The starting design was an antibody Fv, made of a heavy and a light variable domain, modelled against the eukaryotic dynein light chain roadblock.

Target sequence: MADVEETLKRIQSQKGVQGIIIVNSEGIPIKSTMDNATTAQYAGLMHQLVMKARSSVRDIDPQNDLTFLRVRCKKNEIMIAPDKDYILVVIQQPSD

Starting design: VH: QVQLLESGAELARPGASVKLSCKASGYDFEYYLFQWVRQRPGQGLEWIGAIVHVFFYQRYSQKFKGKATLTADTSSSTASMQLSSLASEDSAVYYCARQDDHTTYWGQGTSVTVSS VL: DIQMTQSPSSLSASLGGKVTITCKANQDIFDSLAWYQHKPGKGPRLLIYYATDPESGISSRFSGSGSGRDYSFSISNLEPEDAATYYCLQKNNTPRTFGGGTKLEIK

Computed backbone of the complex, before any changes:
Amino acid sequence: MADVEETLKRIQSQKGVQGIIIVNSEGIPIKSTMDNATTAQYAGLMHQLVMKARSSVRDIDPQNDLTFLRVRCKKNEIMIAPDKDYILVVIQQPSD
Amino acid sequence: QVQLLESGAELARPGASVKLSCKASGYDFEYYLFQWVRQRPGQGLEWIGAIVHVFFYQRYSQKFKGKATLTADTSSSTASMQLSSLASEDSAVYYCARQDDHTTYWGQGTSVTVSS
Amino acid sequence: DIQMTQSPSSLSASLGGKVTITCKANQDIFDSLAWYQHKPGKGPRLLIYYATDPESGISSRFSGSGSGRDYSFSISNLEPEDAATYYCLQKNNTPRTFGGGTKLEIK
């Protein structure tokens, strides 16, 4: 958790970062820089999305595994990185 | 250091309720996942449920829906489990645990005895 | 619910020996599996998380392996203190589910 806190600080300080949420493999939010309602919404929906992506990658090639998922939207970009038993979700401004 | 202080042994009659507590030290009590597990005499470990207070997340094993109710009190840094409608099969040792990241800290267990 | 089938249910082994315990899940759990040691009168003790990673301060005599649905846990150079009941726990899906446990006796 100490290494995660240092990583959160570094990511949050980057230009364009709007928020950071850590979710476990079950979809439970563990840490967030955002309000509770936003955290719950993102955690639930992004967990469903990443698990489907992870399953799809494994179904295409059983020796493969998802390492990173990027969702670019009209108003923001959502970056999702699994790391063992948890999932890092970063909401940021779209990049060019 | 993380320390979990579980409440003392309980003796109850069938049909009663008991409330078990698990007091934690450390920062960010409301963000930690607390889980509860039991072991009946001669049986293996059974997962009961989990709570993350700040996100109003509570999940239960199907077997314990209606039996167990998980709550948390941020002001006292205490996670609690109420067991209702106690029966003899609820006699067990109950454990609380706090999960930070991949690491889990366990209490020493609370014995509940339901005398018929 | 994910069902975890743990084998064997009990096991006797000699000091200095090696034992291996297995857990099978009824669906892919993507390495979200922990191994616990449990002794009477004490809380469970986490040994291995994420299928293969040792918890801080855990002896290298304990190891985990496997992926997908099939996982194994081994103890080498058995010591008297290793007598305990061992459990796998999947944490991929709620509710979390334990394997049935393996009681290890040291002769």
């Amino acid at each position: 958790m100490a290494d995660v806190e240092e990583t959160l600080k570094r990511i949050q300080s980057q230009k364009g970062v709007q928020g950071i949420i850590i979710v476990n493999s079950e979809g439970i939010p563990i840490k967030s820089t955002m309000d509770n309602a936003t955290t719950a919404q993102y955690a639930g929906l992004m967990h469903q999305l990443v698990m489907k992506a992870r399953s799809s990658v494994r179904d295409i090639d059983p020796q493969n595994d998802l390492t990173f998922l990027r969702v670019r939207c009209k108003k923001n970009e959502i970056m999702i990185a699994p790391d063992k038993d948890y999932i890092l979700v970063v909401i940021q401004q779209p990049s060019d | 250091q993380v320390q979990l202080l579980e409440s003392g042994a309980e003796l109850a009659r069938p049909g009663a309720s008991v409330k078990l507590s698990c007091k934690a030290s450390g920062y960010d009590f409301e963000y930690y996942l607390f889980q509860w597990v039991r072991q009946r005499p001669g049986q293996g470990l059974e997962w009961i449920g989990a709570i993350v207070h700040v996100f109003f997340y509570q999940r239960y094993s199907q077997k314990f829906k209606g039996k167990a109710t998980l709550t948390a009190d941020t002001s006292s840094s205490t996670a609690s489990m109420q067991l209702s409608s106690l029966a003899s099969e609820d006699s067990a040792v109950y454990y609380c645990a706090r999960q930070d990241d991949h690491t889990t800290y366990w209490g020493q267990g609370t014995s509940v005895t339901v005398s018929s | 619910d994910i069902q975890m089938t743990q084998s064997p249910s009990s096991l006797s082994a000699s000091l200095g020996g090696k034992v291996t315990i297995t857990c099978k899940a009824n669906q892919d759990i993507f390495d979200s599996l922990a191994w616990y040691q449990h002794k009477p009168g004490k809380g469970p003790r986490l040994l291995i998380y994420y299928a293969t990673d040792p918890e801080s301060g855990i002896s290298s005599r304990f190891s985990g392996s496997g992926s997908g649905r099939d996982y194994s846990f081994s103890i080498s150079n058995l010591e008297p203190e290793d007598a305990a009941t061992y459990y796998c726990l999947q944490k991929n899906n709620t509710p979390r589910t334990f394997g049935g446990g393996t009681k290890l006796e040291i002769k």

Binder residues carry the prefix H: or L:, target residues carry none, and numbering runs sequentially along each chain rather than following an antibody scheme. All structures were predicted, and the effect of each substitution was inferred from the computed interface, not measured.

On the heavy side, H:L33, H:V52 and H:Y57 gathered around I28, while H:F55 lay across P29, I30, S32 and T39. H:Y31 rested against K31, and H:D101 against M1 and Y86. The light side was more polar, with salt bridges from L:R96 to E26, L:K91 to D85, L:D53 to K84 and L:D28 to R58. L:F30 leaned on the helix bearing R54 and R58. Each new design was made from, and compared with, the best one so far, called the template.

The first design combined Y to I at position H:57 with T to D at position L:52, and computed binding went up. In CDR-H2, the isoleucine kept the tyrosine's contact with I28 and also reached P29, a plausible fit of a branched hydrocarbon to a nonpolar patch. Position L:52 made no lasting contact with either side chain. Although their effects could not be separated, both substitutions entered the template.

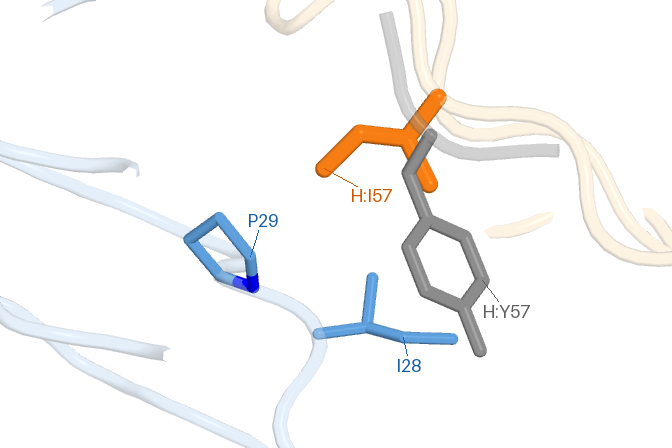
Y to I at position H:57 beside I28 and P29, with the old side chain in gray, the new one in orange and target residues in blue. Only one of the repeated predictions is pictured each time, with dashes for its possible hydrogen bonds; the discussion ignores those that don't recur across predictions.

With R to P at position L:96, the design was expected to be a weaker binder. Proline still touched E26 from CDR-L3 but could not reproduce the arginine's salt bridge, and the bridge from L:K91 to D85 also disappeared. Lost charge pairing was the likely cost, and the template was kept.

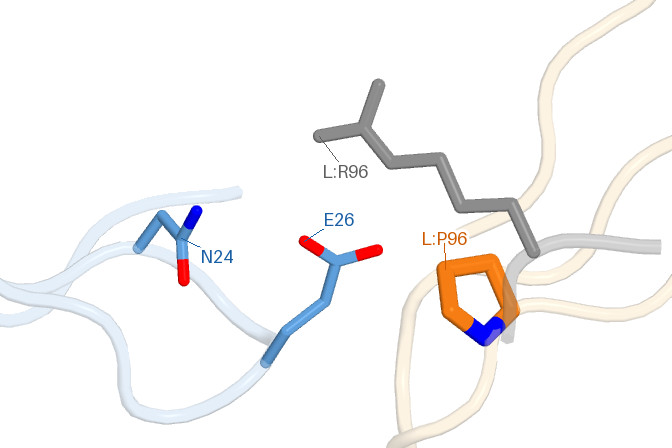
R to P at position L:96, with target residues N24 and E26.

Pairing D to N at position H:101 with T to N at position L:94 sent computed binding sharply down. The aspartate had only grazed Y86, and the threonine had hydrogen-bonded to E26. The variant could not be placed reliably on the target, so its contacts were unknown and neither substitution could be singled out. Both were dropped.

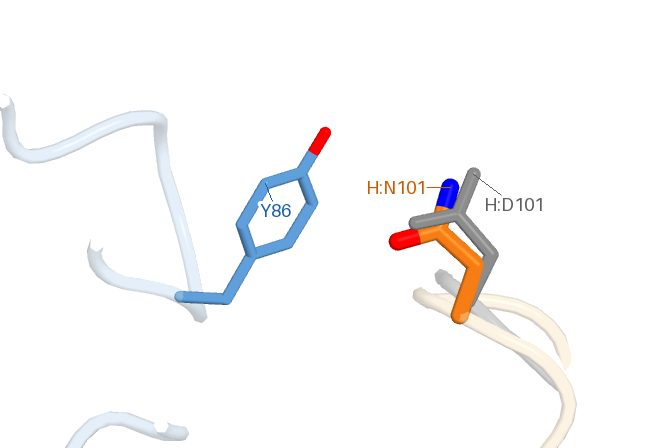
D to N at position H:101 near Y86, with the variant overlaid on the template's pose.

After F to Q at position L:30, computed binding was essentially unchanged. The CDR-L1 phenylalanine had covered M51, R54, S55 and R58. Glutamine stayed against M51 and R54 and added a hydrogen bond to the M51 backbone, while R58 switched its salt bridge from L:D28 to L:D31. A ring thus seemed dispensable here, but with no gain the template stood.

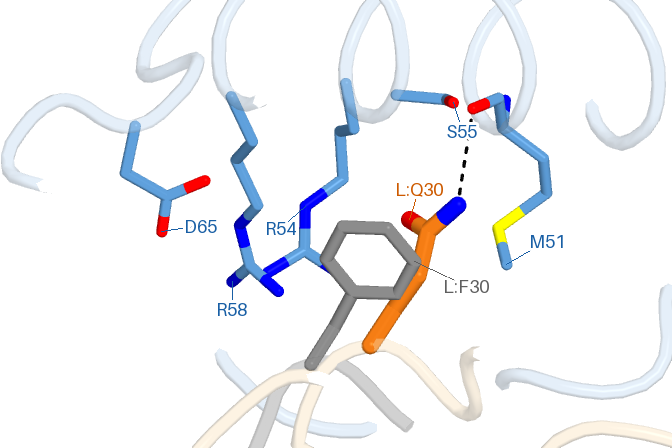
F to Q at position L:30, with M51, R54, S55, R58 and D65 of the target.

A design carrying W in place of R at position L:96 was expected to be a much weaker binder and was discarded. No dependable bound arrangement emerged. Like proline, tryptophan had no positive charge to offer E26, and its bulky rings may also have been hard to accommodate.

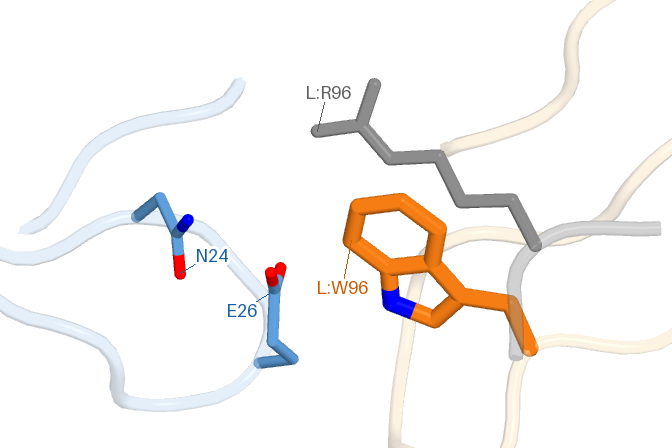
R to W at position L:96, shown with N24 and E26.

Computed binding fell steeply with K to H at position L:91, also in CDR-L3. Histidine hydrogen-bonded to S25 and touched D85, but the lysine's salt bridge to D85 was gone, as was the hydrogen bond from L:S32 to that residue. Shorter and mostly uncharged, histidine was probably a poor partner for the carboxylate. Lysine was retained.

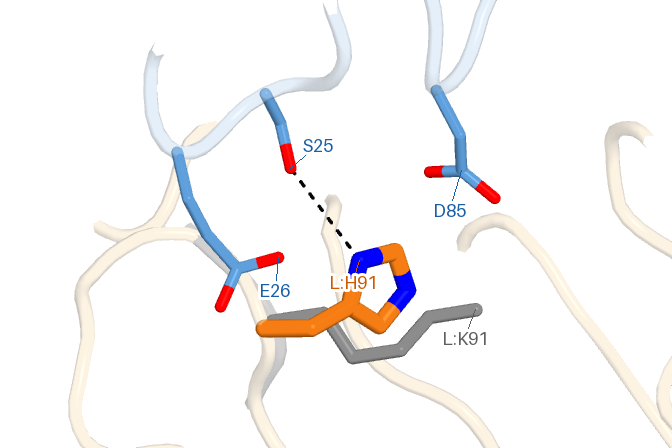
K to H at position L:91 among target residues S25, E26 and D85.

Changing F to Y at position L:30 left computed binding about level. Tyrosine covered the same stretch of M51, R54, S55 and R58, so its hydroxyl appeared to be tolerated without adding anything. The template did not change.

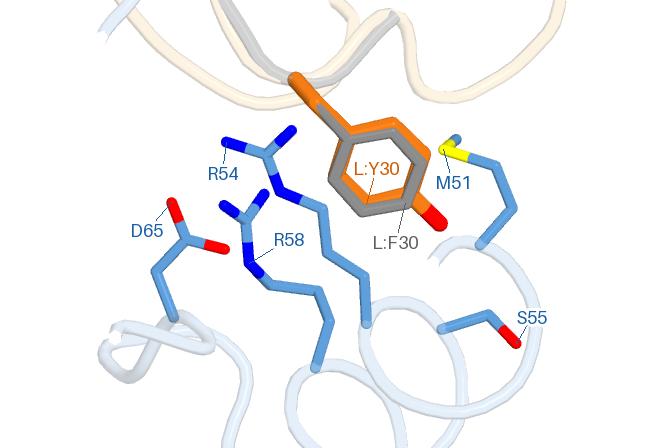
F to Y at position L:30 facing M51, R54, S55, R58 and D65.

The substitution L to V at position H:33, in CDR-H1, gave a design expected to bind more weakly. Leucine had only brushed N24 and I28, whereas valine sat against I28. Elsewhere, the hydrogen bond from L:T94 to E26 was lost. The contacts at H:33 itself did not explain the decline, and leucine stayed.

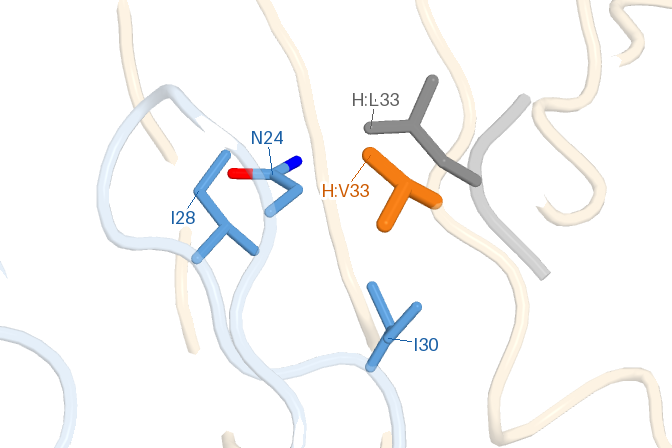
L to V at position H:33, with N24, I28 and I30 of the target.

When V was changed to L at position H:52, computed binding went down. Both side chains met I28, but with leucine H:Y31 and H:F55 lost touch with K31. The longer residue may have nudged its neighbours in an already filled space. Valine remained in the template.

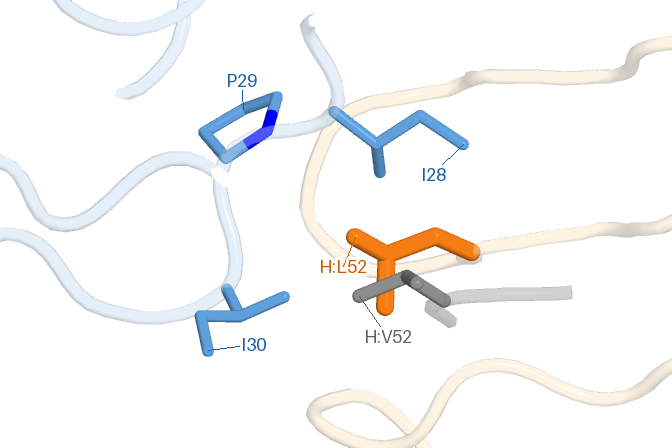
V to L at position H:52 next to I28, P29 and I30.

R to D at position H:59 brought a large drop in computed binding and was not kept. This CDR-H2 arginine had made only glancing contact with I28, yet the variant had no trustworthy placement on the target. The reversed charge may have been repelled by nearby E26 or disturbed the antibody's own loops; direct contacts gave no answer.

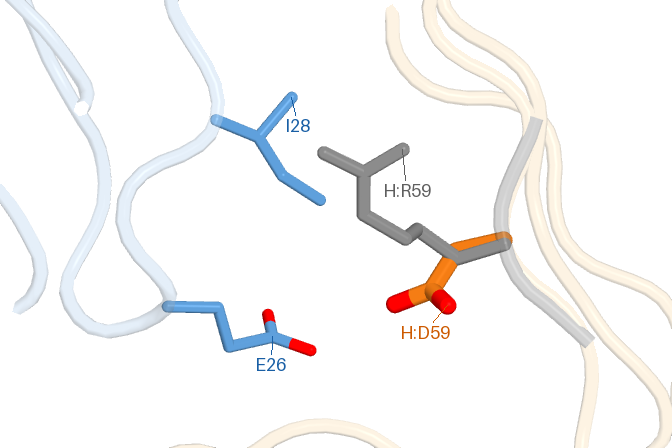
R to D at position H:59 near E26 and I28, with the variant superimposed on the template's pose.

With F to D at position L:30, a weaker binder was expected. Aspartate formed salt bridges with R54 and R58 but gave up the ring's contact with M51 and S55, and L:S32 lost its hydrogen bond to D85. Phenylalanine, tyrosine and glutamine had all reached M51, suggesting that covering this part of the helix mattered more than pairing with its arginines. The template was unchanged.

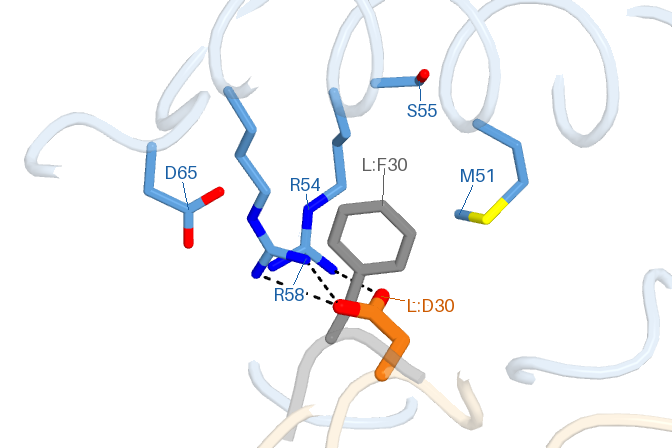
F to D at position L:30, shown with M51, R54, S55, R58 and D65.

Computed binding declined when Y to F at position H:31 was combined with D to F at position L:28. The heavy-chain ring left K31 and only skimmed I30, while the new light-chain ring lay against R58 in place of a salt bridge. Each substitution removed a polar group near a basic target residue, but either could have been responsible. Neither was carried forward.

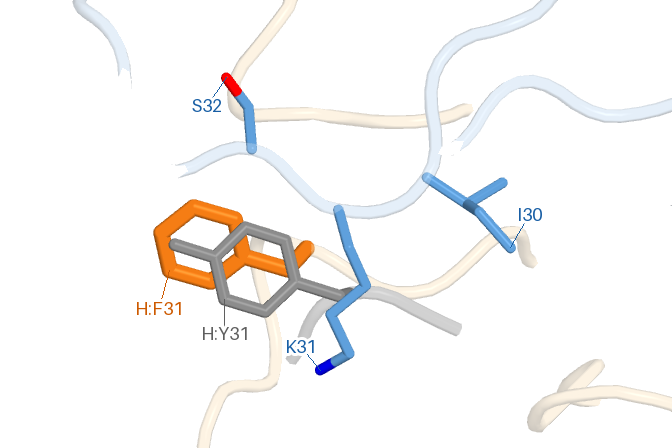
Y to F at position H:31, with target residues I30, K31 and S32.

The design with F to D at position H:55 was expected to be a far weaker binder. The CDR-H2 phenylalanine had spread over P29, I30, K31, S32, N36 and T39, and with aspartate the predicted complex became uncertain. A small charged group presumably could not replace such a broad nonpolar face, and the substitution was rejected.

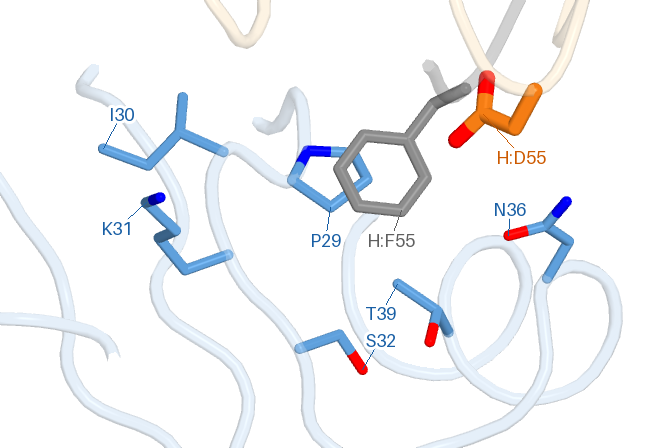
F to D at position H:55 beside P29, I30, K31, S32, N36 and T39.

Making F to L at position H:55 together with F to D at position L:30 lowered computed binding. Leucine held on to P29, N36 and T39 but not I30, K31 or S32, and the aspartate again traded helix coverage for salt bridges to R54 and R58. Since that aspartate had been unfavorable alone, the leucine's share was unclear. The pair was set aside.

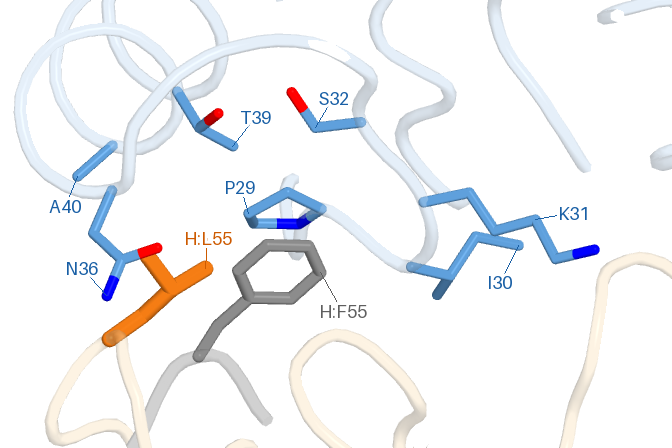
F to L at position H:55, with P29, I30, K31, S32, N36, T39 and A40.

For V to D at position H:54, in CDR-H2, computed binding went up. Valine and aspartate alike made only marginal contact with N36, so the contacts did not account for the gain. Aspartate may simply have suited a solvent-facing loop position better. This design became the template.

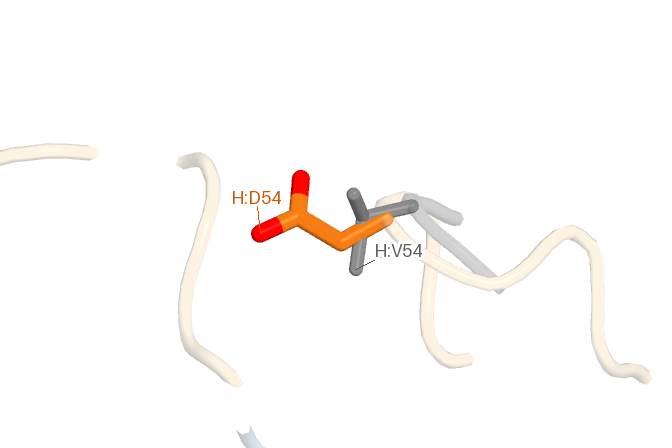
V to D at position H:54, with no target residue near enough to be drawn.

Introduced alone into that template, F to L at position H:55 produced an expected weaker binder. The ring had touched P29, I30, K31, S32 and T39, whereas leucine retained only P29, and H:I57 slipped away from I28. Hydrophobicity was apparently not enough without the ring's breadth, so phenylalanine was kept.

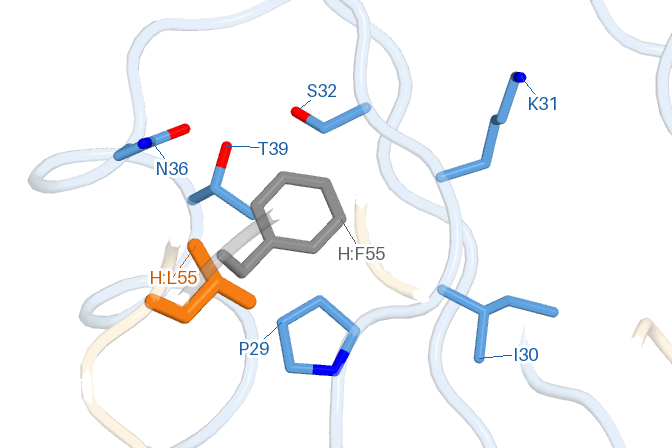
F to L at position H:55 facing P29, I30, K31, S32, N36 and T39.

Computed binding rose with D to F at position H:101, in CDR-H3. The aspartate had made a backbone hydrogen bond with Y86. Phenylalanine preserved it and also nestled among V4, I22, K31 and Y86, while neighbouring H:H102 gained contact with K84. The ring probably filled a largely hydrophobic hollow that aspartate had left unused. The substitution joined the template.

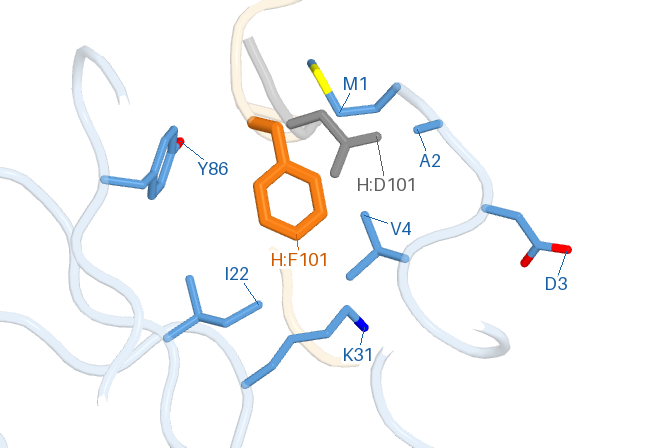
D to F at position H:101 among M1, A2, D3, V4, I22, K31 and Y86.

On this updated template, L to V at position H:33 made computed binding go down. Valine exchanged the leucine's faint contact with N24 for contact with I28, while H:F55 lost I30 and K31, and L:F30 lost M51. Its cost in both backgrounds suggested that leucine helped support the surrounding loops. Valine was not adopted.

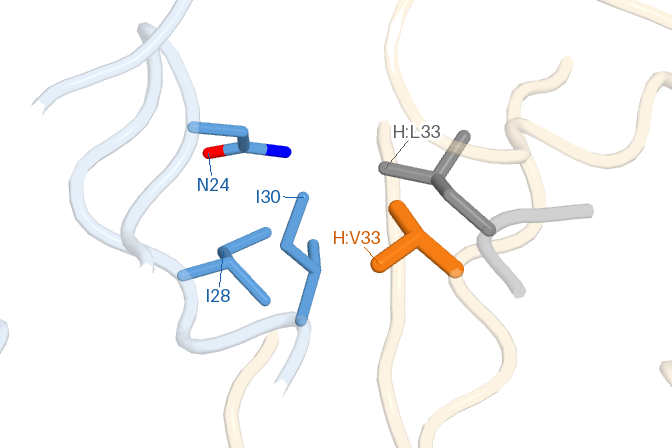
L to V at position H:33, shown with N24, I28 and I30.

The best design overall therefore carried Y to I at position H:57, T to D at position L:52, V to D at position H:54 and D to F at position H:101. Its interface was predicted with confidence, and it was expected to be a much stronger binder than the starting design.

Final design: VH: QVQLLESGAELARPGASVKLSCKASGYDFEYYLFQWVRQRPGQGLEWIGAIVHDFFIQRYSQKFKGKATLTADTSSSTASMQLSSLASEDSAVYYCARQDFHTTYWGQGTSVTVSS VL: DIQMTQSPSSLSASLGGKVTITCKANQDIFDSLAWYQHKPGKGPRLLIYYADDPESGISSRFSGSGSGRDYSFSISNLEPEDAATYYCLQKNNTPRTFGGGTKLEIK

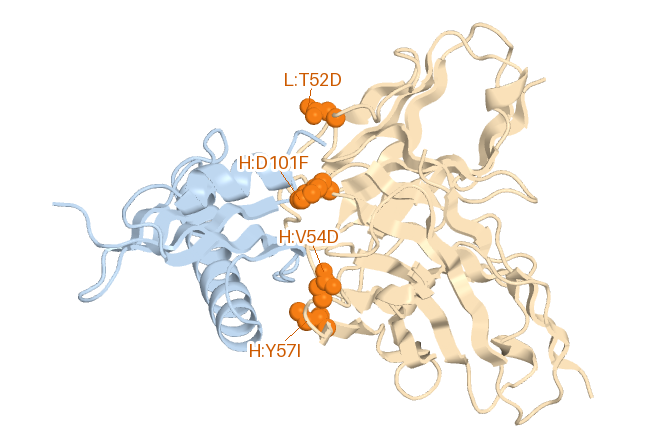
The final complex, with the target in pale blue, the binder in pale orange and side chains that differ from the start as orange spheres.

For this target, the predictions favored aromatic heavy-chain anchors alongside positive light-chain charges. Phenylalanine at H:55 suited the surface from P29 to S32 and T39, and phenylalanine at H:101 suited the hollow formed by V4, I22, K31 and Y86. Around I28 they favored valine at H:52 and leucine at H:33, with isoleucine at H:57 supported only as part of a pair. The acidic residues E26 and D85 were best met by arginine at L:96 and lysine at L:91. Position L:30 was more forgiving, accepting aromatic or neutral polar side chains that reached M51. Away from close contact, arginine at H:59 and aspartate at H:54 were preferred, for less certain reasons.

The changes to avoid, by the same predictions, were removing the positive charge at L:91 or L:96, shrinking H:55 or H:33, enlarging H:52, and placing aspartate at H:55, H:59 or L:30. As L:30 showed, new salt bridges did not guarantee stronger computed binding when they came at the expense of surface coverage.